# Substitutions in a minibinder against a DUF1572 domain-containing protein

The target was a DUF1572 domain-containing protein from an unclassified Sphingobacterium.

Target sequence: MEKCEFMASRFREVYLSGTWIANTNYQDQLQQINWQIASTQIADLNTIAAIVYHINYYLQGILEGLEDGQFTIQDKFSFDVPEIVEDREWQILVHVFLDNAEKFAQTIERFDESKLEETFFEERFGNYWRNIEGVIEHGYYHLGQIVLIRKLIAADH

Starting minibinder sequence: GKVLLSKEEIEELEAEFKEKMNELKTGKGTKDTRKRAAQIAVKLVHKSEPSLIVKFQNLGIRLINVALRTGLYTKEEGKKFLRSL

Co-folded model of the target and the binder:
């Protein structure tokens, strides 16, 4: 209970509301990024939109699996983002991402502590603790990429 | 005319969408399954009160994810569908 609430607080720190660890979070960054910045490709890097889609792909996959018992995501499709060509499309992705992040945080904080030791869908994935920690760590990894890409685009304009 | 769906209509469409998504996720879905799921998502987005729009756009993004990985959408089809949400 306390452990699950703490994990949810750490998730909220990177995704929604925190400024202590990274000086920013996904909500803060995504509210400042328009569709043109989000769809700008620098060299062979993923666009910001592709990264957001990628993270949302995992958040949605986990939430769906918890709802219906079927965890069917595959890494090779995680960056298969539809092309973003106007602001409305970008805002849909951002709003869905932030909605899923909020749902994910609420779901984790309501787990009974014993849930953390349960198998995360399949034995090869390990337990819930490992995978929730992974979502948090993966979040920081890509947040750094988004901030860097945003700054590179701003310097070039 | 009637612009918004009733609570009961929304619940029925959500249940049907869940059924279609289960079919798609378990490999039992067809192009007709995906087409119906897409029609439901679009209807929910455009015929619901504003407080529910993001929830139903979320269902649309879930459909895109499943349809791309199962080959029932190309990237171009996913783009067109995203545009319709």
């Amino acid at each position: 209970m306390e452990k699950c609430e703490f994990m949810a607080s750490r998730f909220r720190e990177v995704y929604l509301s925190g400024t202590w660890i990274a000086n920013t979070n996904y909500q803060d960054q995504l509210q400042q990024i328009n569709w043109q910045i989000a769809s700008t490709q620098i060299a062979d890097l993923n666009t910001i939109a592709a990264i957001v889609y990628h993270i949302n792909y995992y958040l949605q996959g986990i939430l769906e699996g918890l709802e219906d018992g079927q965890f069917t995501i595959q890494d090779k499709f995680s960056f298969d983002v539809p092309e973003i060509v106007e602001d409305r499309e970008w805002q849909i992705l951002v709003h869905v991402f932030l909605d899923n992040a909020e749902k994910f945080a609420q779901t984790i904080e309501r787990f009974d502590e014993s849930k953390l030791e349960e198998t995360f869908f399949e034995e090869r994935f390990g337990n819930y603790w490992r995978n929730i920690e992974g979502v948090i760590e993966h979040g920081y990894y890509h947040l750094g990429q988004i901030v860097l890409i945003r700054k590179l685009i701003a310097a070039d304009h | 005319g009637k612009v918004l769906l009733s609570k009961e209509e929304i619940e029925e469409l959500e249940a049907e969408f869940k059924e279609k998504m289960n079919e798609l996720k378990t490999g039992k879905g067809t192009k007709d399954t995906r087409k119906r799921a897409a029609q439901i998502a679009v209807k929910l987005v455009h015929k619901s009160e504003p407080s529910l729009i993001v929830k139903f756009q979320n269902l649309g993004i879930r459909l895109i994810n499943v349809a791309l990985r199962t080959g029932l959408y190309t990237k171009e089809e996913g783009k067109k569908f995203l545009r319709s949400l």

All structures and binding changes described here were predicted by computation, and none was measured experimentally.

## Helix 3 and its neighbouring helices

Step 1 introduced I64T/K79R into the binder. I64, in helix 3, lay against target P82, while K79, in helix 4, touched target V85 and formed a salt bridge with target E83. The pair was predicted to impair binding, so the starting design remained the parent sequence. T64 hardly reached target P82, and R79 still touched target E83 but lost the salt bridge and the V85 contact. Poorer nonpolar packing on the proline may have contributed, although the two substitutions were not separated.

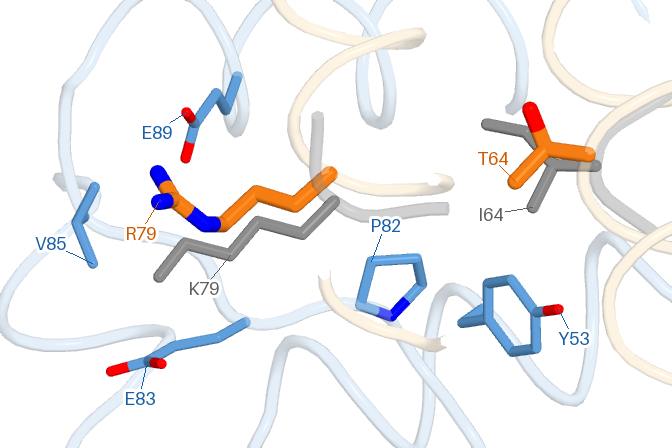
I64T/K79R near target P82, E83 and V85, with old side chains in gray, new ones in orange and target residues in blue. These views use one predicted model apiece and draw its polar contacts as dashes; the text goes by what most predictions agree on, which may be fewer bonds.

Step 2 tested R62N/N65E in helix 3. R62 rested on target Q60 and E64 and formed salt bridges with target E64 and E67; N65 hydrogen-bonded to target Y53 and Q60 and touched target Y57. The variant was predicted to destabilize the complex severely and was discarded. It could not be placed reliably on the target. Removing a positive charge and adding a negative one near the target's glutamates was a plausible cause.

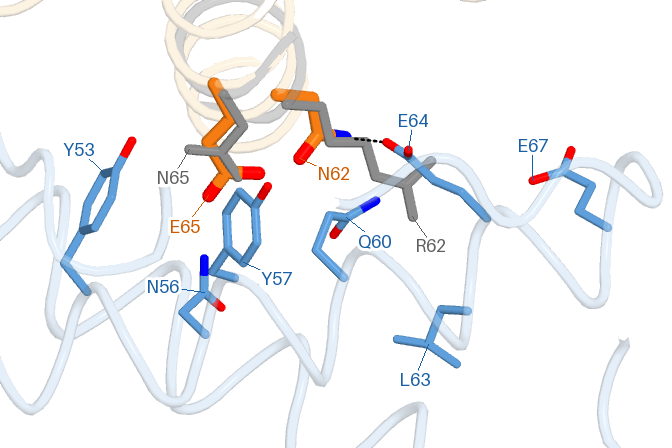
R62N/N65E beside target Y53, Y57, Q60, E64 and E67.

In step 3, R62A/L85F replaced the same salt-bridging arginine along with the binder's last residue, whose backbone hydrogen-bonded to target R88. These substitutions were predicted to impair binding and were not kept. F85 preserved the backbone bond, whereas A62 contacted only target Q60. A new salt bridge from binder K18 to target E67 apparently did not make up for those lost with the arginine.

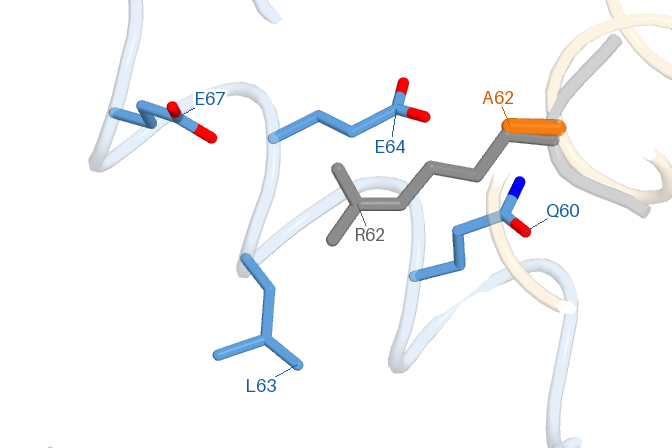
R62A with target Q60, L63, E64 and E67.

Step 4, V54H/R62H, altered R62 again, together with V54, which sat in helix 3 against target H95 and D99. A less stable complex was predicted, leaving the parent sequence unchanged. H54 hydrogen-bonded to target D99 and H62 to target E64, but the salt bridges at position 62 were gone. Histidine, being shorter and mostly neutral, probably matched this acidic patch less well than arginine.

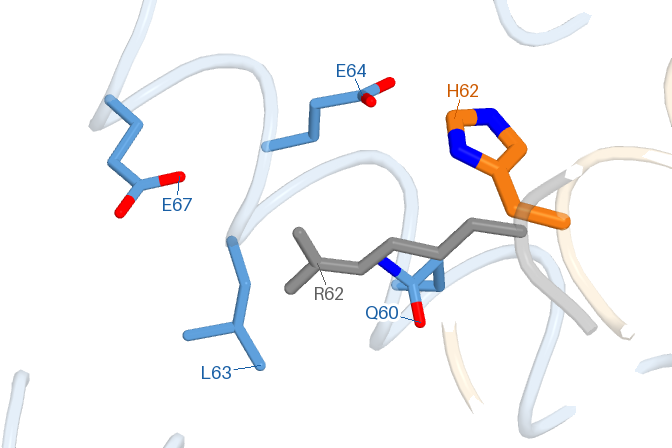
R62H facing target Q60, E64 and E67.

Step 5 made the substitutions K25R/I61H. From helix 1, K25 formed salt bridges with target E64 and D68 and a hydrogen bond to the backbone of target Q70. In helix 3, I61 lay against target Q60 and V96. The combination was predicted to impair binding greatly and was dropped. No dependable binding geometry emerged. A polar ring may have fitted poorly beside the target valine, but a cost from K25R could not be excluded.

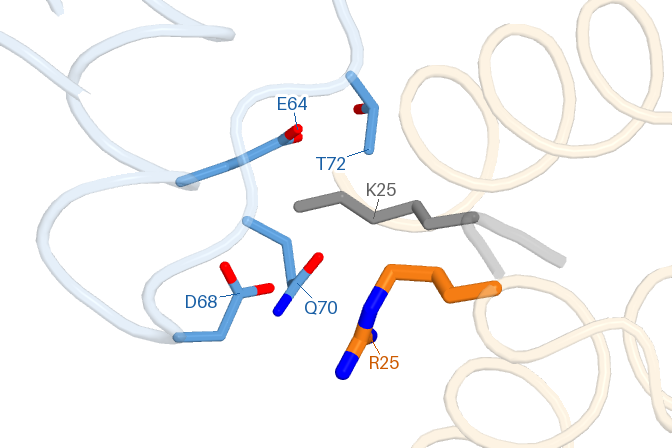
K25R near target E64, D68, Q70 and T72.

Step 6 changed two helix 3 asparagines through N58S/N65P. N58 hydrogen-bonded to target Q60, D99 and N100 and touched target V96, while N65 engaged target Y53, Y57 and Q60. Strong destabilization of the complex was predicted, and the parent sequence stood. The variant's contacts were too uncertain to interpret. Proline could have distorted the helix, and serine may have been too short to reach the partners of N58.

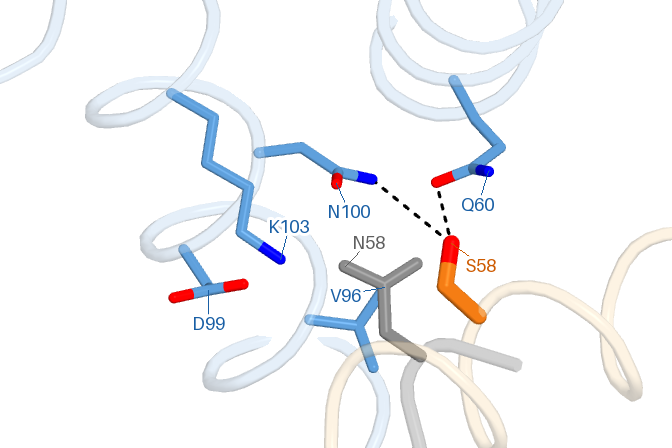
N58S among target Q60, V96, D99 and N100.

## The ends of helices 3 and 4 and the acidic patches

Step 7, N65K/L68I, replaced the asparagine beside target Y53 and Y57 and the helix 3 leucine that touched target D80. It was predicted to impair binding sharply and was not carried forward. The binder's position on the target was left unresolved. A long, charged lysine may have been hard to accommodate by the tyrosines, and β-branched isoleucine generally suits a helix less well than leucine.

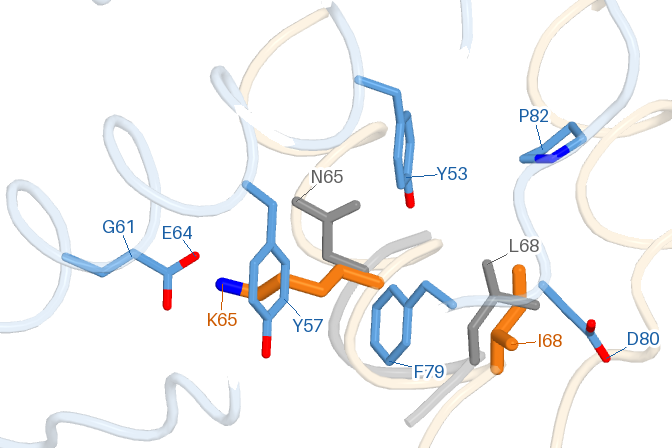
N65K/L68I with target Y53, Y57, D80 and P82.

Step 8 introduced R62Q/K79A, removing the binder charges that paired with target E64 and E67 at one site and target E83 at the other. The pair was predicted to improve binding greatly, and this variant became the parent sequence. Q62 stayed against target Q60 and E64 without salt bridges, while A79 touched target P82 and E83. A small, helix-favoring alanine may have let helix 4 settle against that target loop, but this step alone could not apportion the gain.

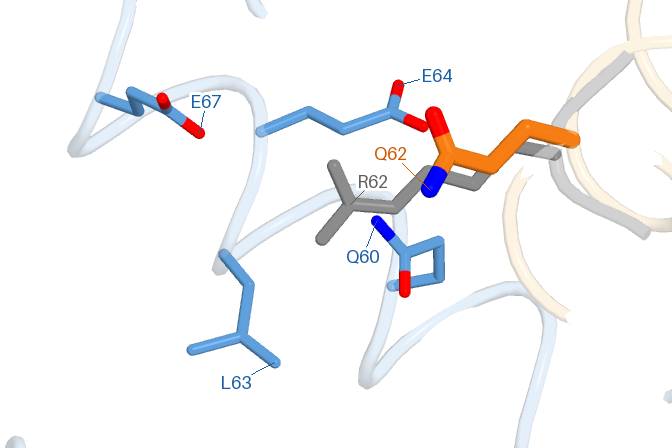
R62Q beside target Q60, L63, E64 and E67.

Step 9 was the single substitution R69Q in helix 3. The arginine hydrogen-bonded to target T72 and lay along target I73 and F77. Its replacement was predicted to destabilize the complex, so R69 was retained. Q69 kept contact with target F77 and gained a hydrogen bond to target Y57, but lost target T72 and I73. Arginine's longer reach toward that loop seemed to matter more than the new bond.

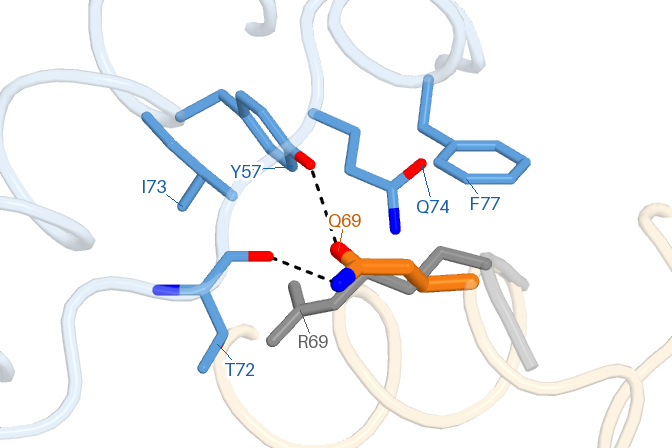
R69Q near target Y57, T72, I73 and F77.

Step 10 tested L68F/A79I. In the parent sequence, L68 only grazed target Y53, F77 and D80, and A79 sat against target P82 and E83. Binding was predicted to be heavily impaired, and neither substitution was adopted. There was no trustworthy arrangement from which to read contacts, though either bulkier side chain could have crowded the target loop.

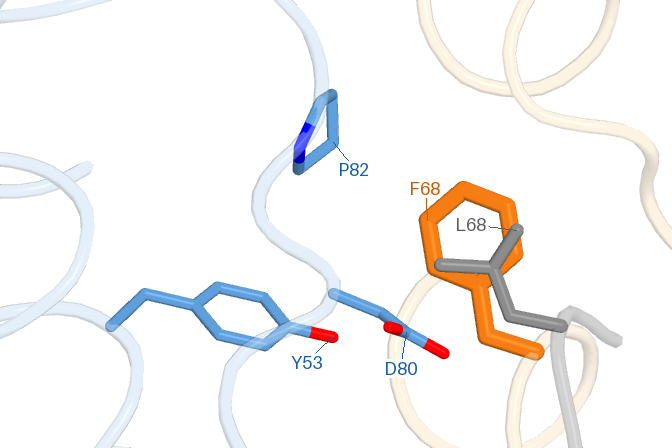
L68F beside target Y53, D80 and P82.

## Helix 1 and the middle of helix 3

In step 11, K25R/Q62H replaced the lysine paired with target E64 and D68 and the glutamine resting on target Q60 and E64. The variant was predicted to destabilize the complex and was set aside. R25 preserved the lysine's salt bridges, and H62 hydrogen-bonded to target E64 while losing touch with target Q60. Elsewhere, binder N58 gained a hydrogen bond to target D99, and binder R69 a salt bridge with target E64. These contacts did not readily explain the result.

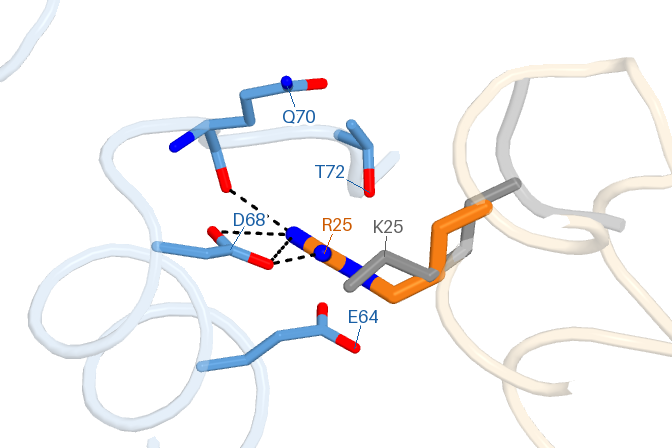
K25R with target E64, D68 and Q70.

Step 12 made the substitutions N58Q/L85D. N58 at this point touched target V96 and hydrogen-bonded to target N100, and the L85 backbone bonded to target R88. A large loss of complex stability was predicted, so the parent sequence was kept. The binding mode was uncertain. Glutamine's extra methylene may have misplaced the amide, or the terminal aspartate may have been repelled by target E89.

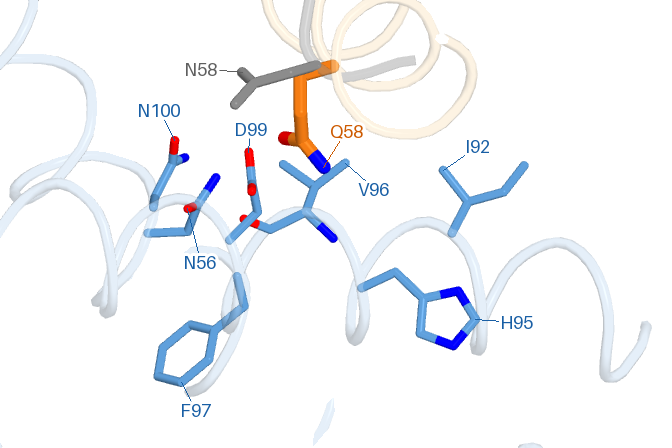
N58Q, overlaid on the parent's pose, near target V96, D99 and N100.

Step 13, Q62R, restored the starting residue where glutamine lay against target Q60 and E64. The reversion was predicted to improve binding and entered the parent sequence. R62 regained its salt bridges with target E64 and E67, which apparently outweighed the nearby positive charge of target K103, and binder N58 bonded to target D99 again. The design now differed from the start only by K79A, which identified that substitution as the source of the large predicted gain in step 8.

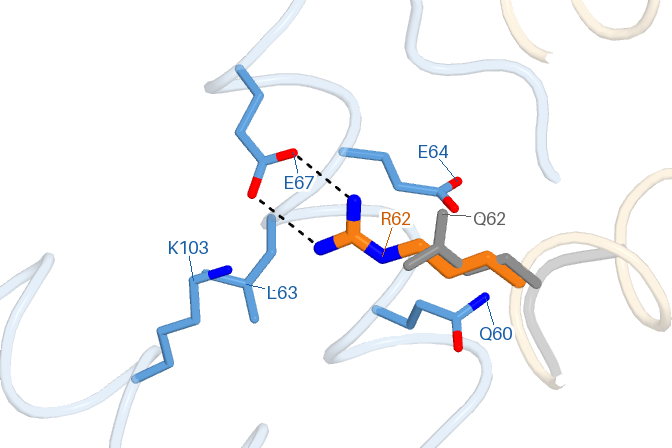
Q62R among target Q60, E64, E67 and K103.

## The tyrosine patch and the edges of the interface

Step 14 introduced N65A/G78A. N65 hydrogen-bonded to target Y53 and lay against both it and target Y57, while G78, in helix 4, scarcely met target P82. Together the alanines were predicted to stabilize the complex, and both were carried forward. A65 rested on target Y57, and A78 took over contact with target P82 from binder A79. Binder I61 exchanged target L93 for target I92. Greater helix propensity and snug methyl packing were likely reasons, although neither substitution was tested alone.

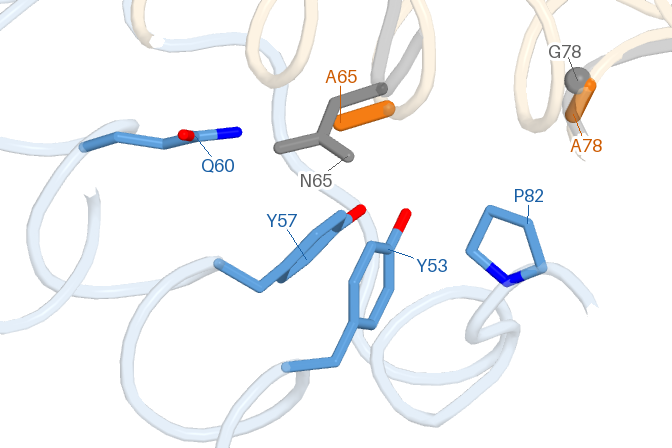
N65A/G78A with target Y53, Y57, Q60 and P82.

Step 15, V54Q/Q57N, altered the early part of helix 3, where V54 touched target H95 and D99 and Q57 touched target I92. The pair was predicted to impair binding substantially and was rejected. Q54 hydrogen-bonded to the backbone of target H95 but left target D99, N57 still reached target I92, and binder R69 lost target I73. Position 54 may favor a compact nonpolar residue, consistent with step 4, but these modest changes did not account for the size of the effect.

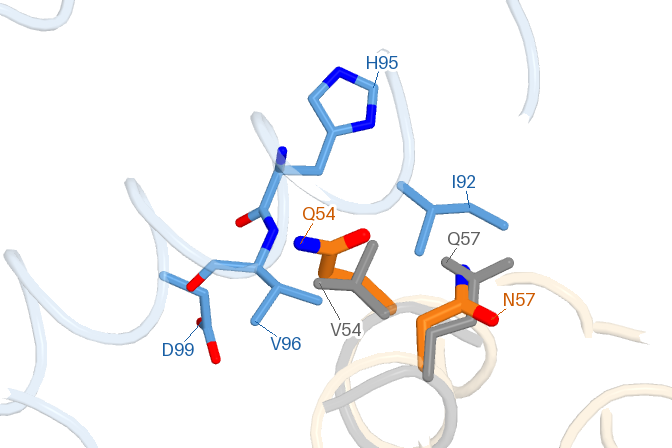
V54Q/Q57N beside target I92, H95, V96 and D99.

Step 16 tested K25M alone. The lysine formed salt bridges with target E64 and D68, lay against target Q70 and bonded to its backbone. Methionine was predicted to destabilize the complex, and K25 stayed. M25 merely brushed target Q70 and T72, and binder R62 lost its salt bridge with target E67. Binder N58 also switched a hydrogen bond from target D99 to target Q60. Loss of the charge pairing was the simplest explanation.

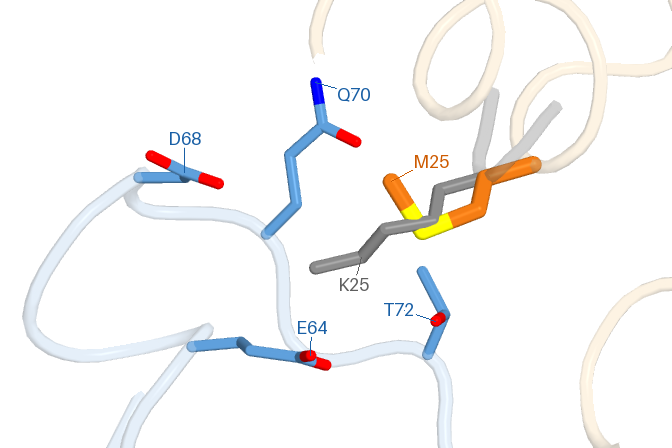
K25M near target E64, D68, Q70 and T72.

## The complete interface

The best design came from step 14 and carried N65A/G78A/K79A. It was predicted to bind far better than the starting design, and its interface was modelled with confidence.

Final sequence: GKVLLSKEEIEELEAEFKEKMNELKTGKGTKDTRKRAAQIAVKLVHKSEPSLIVKFQNLGIRLIAVALRTGLYTKEEAAKFLRSL

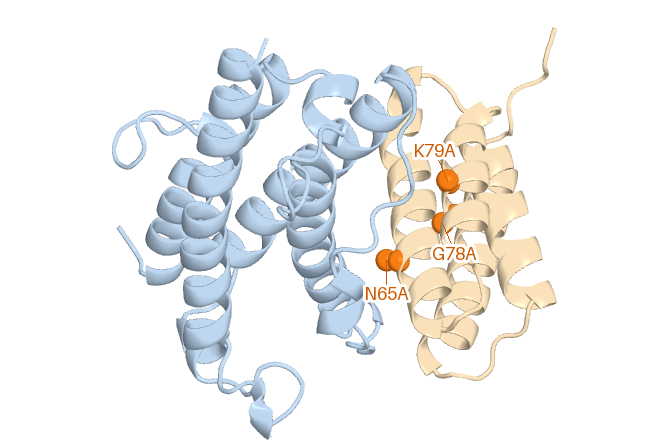
The final complex, with the target in pale blue, the binder in pale orange and the N65A/G78A/K79A side chains as orange spheres.

The predictions favored positive side chains facing target E64, D68 and E67, specifically lysine at binder position 25 and arginine at 62, plus arginine at 69 to reach target T72, I73 and F77. Single substitutions supported each choice. Charge pairing was not favored everywhere, however: beside target P82 and E83, alanine at binder position 79 was much preferred to a salt-bridging lysine. Alanines at 65 and 78 were favored as a pair, against target Y57 and P82.

The rest of the modelled interface rested largely on nonpolar binder residues V54, I61, I64, L68 and L82, on the short amide of N58 bonding to target D99 and N100, and on the binder's terminal backbone bonding to target R88. The predictions disfavored variants with charge or proline at binder position 65, polar replacements at 54, 61 or 64, a resized side chain at 58, or added bulk at 68 and 79. Those cautions came from paired substitutions and were therefore less certain for any one position.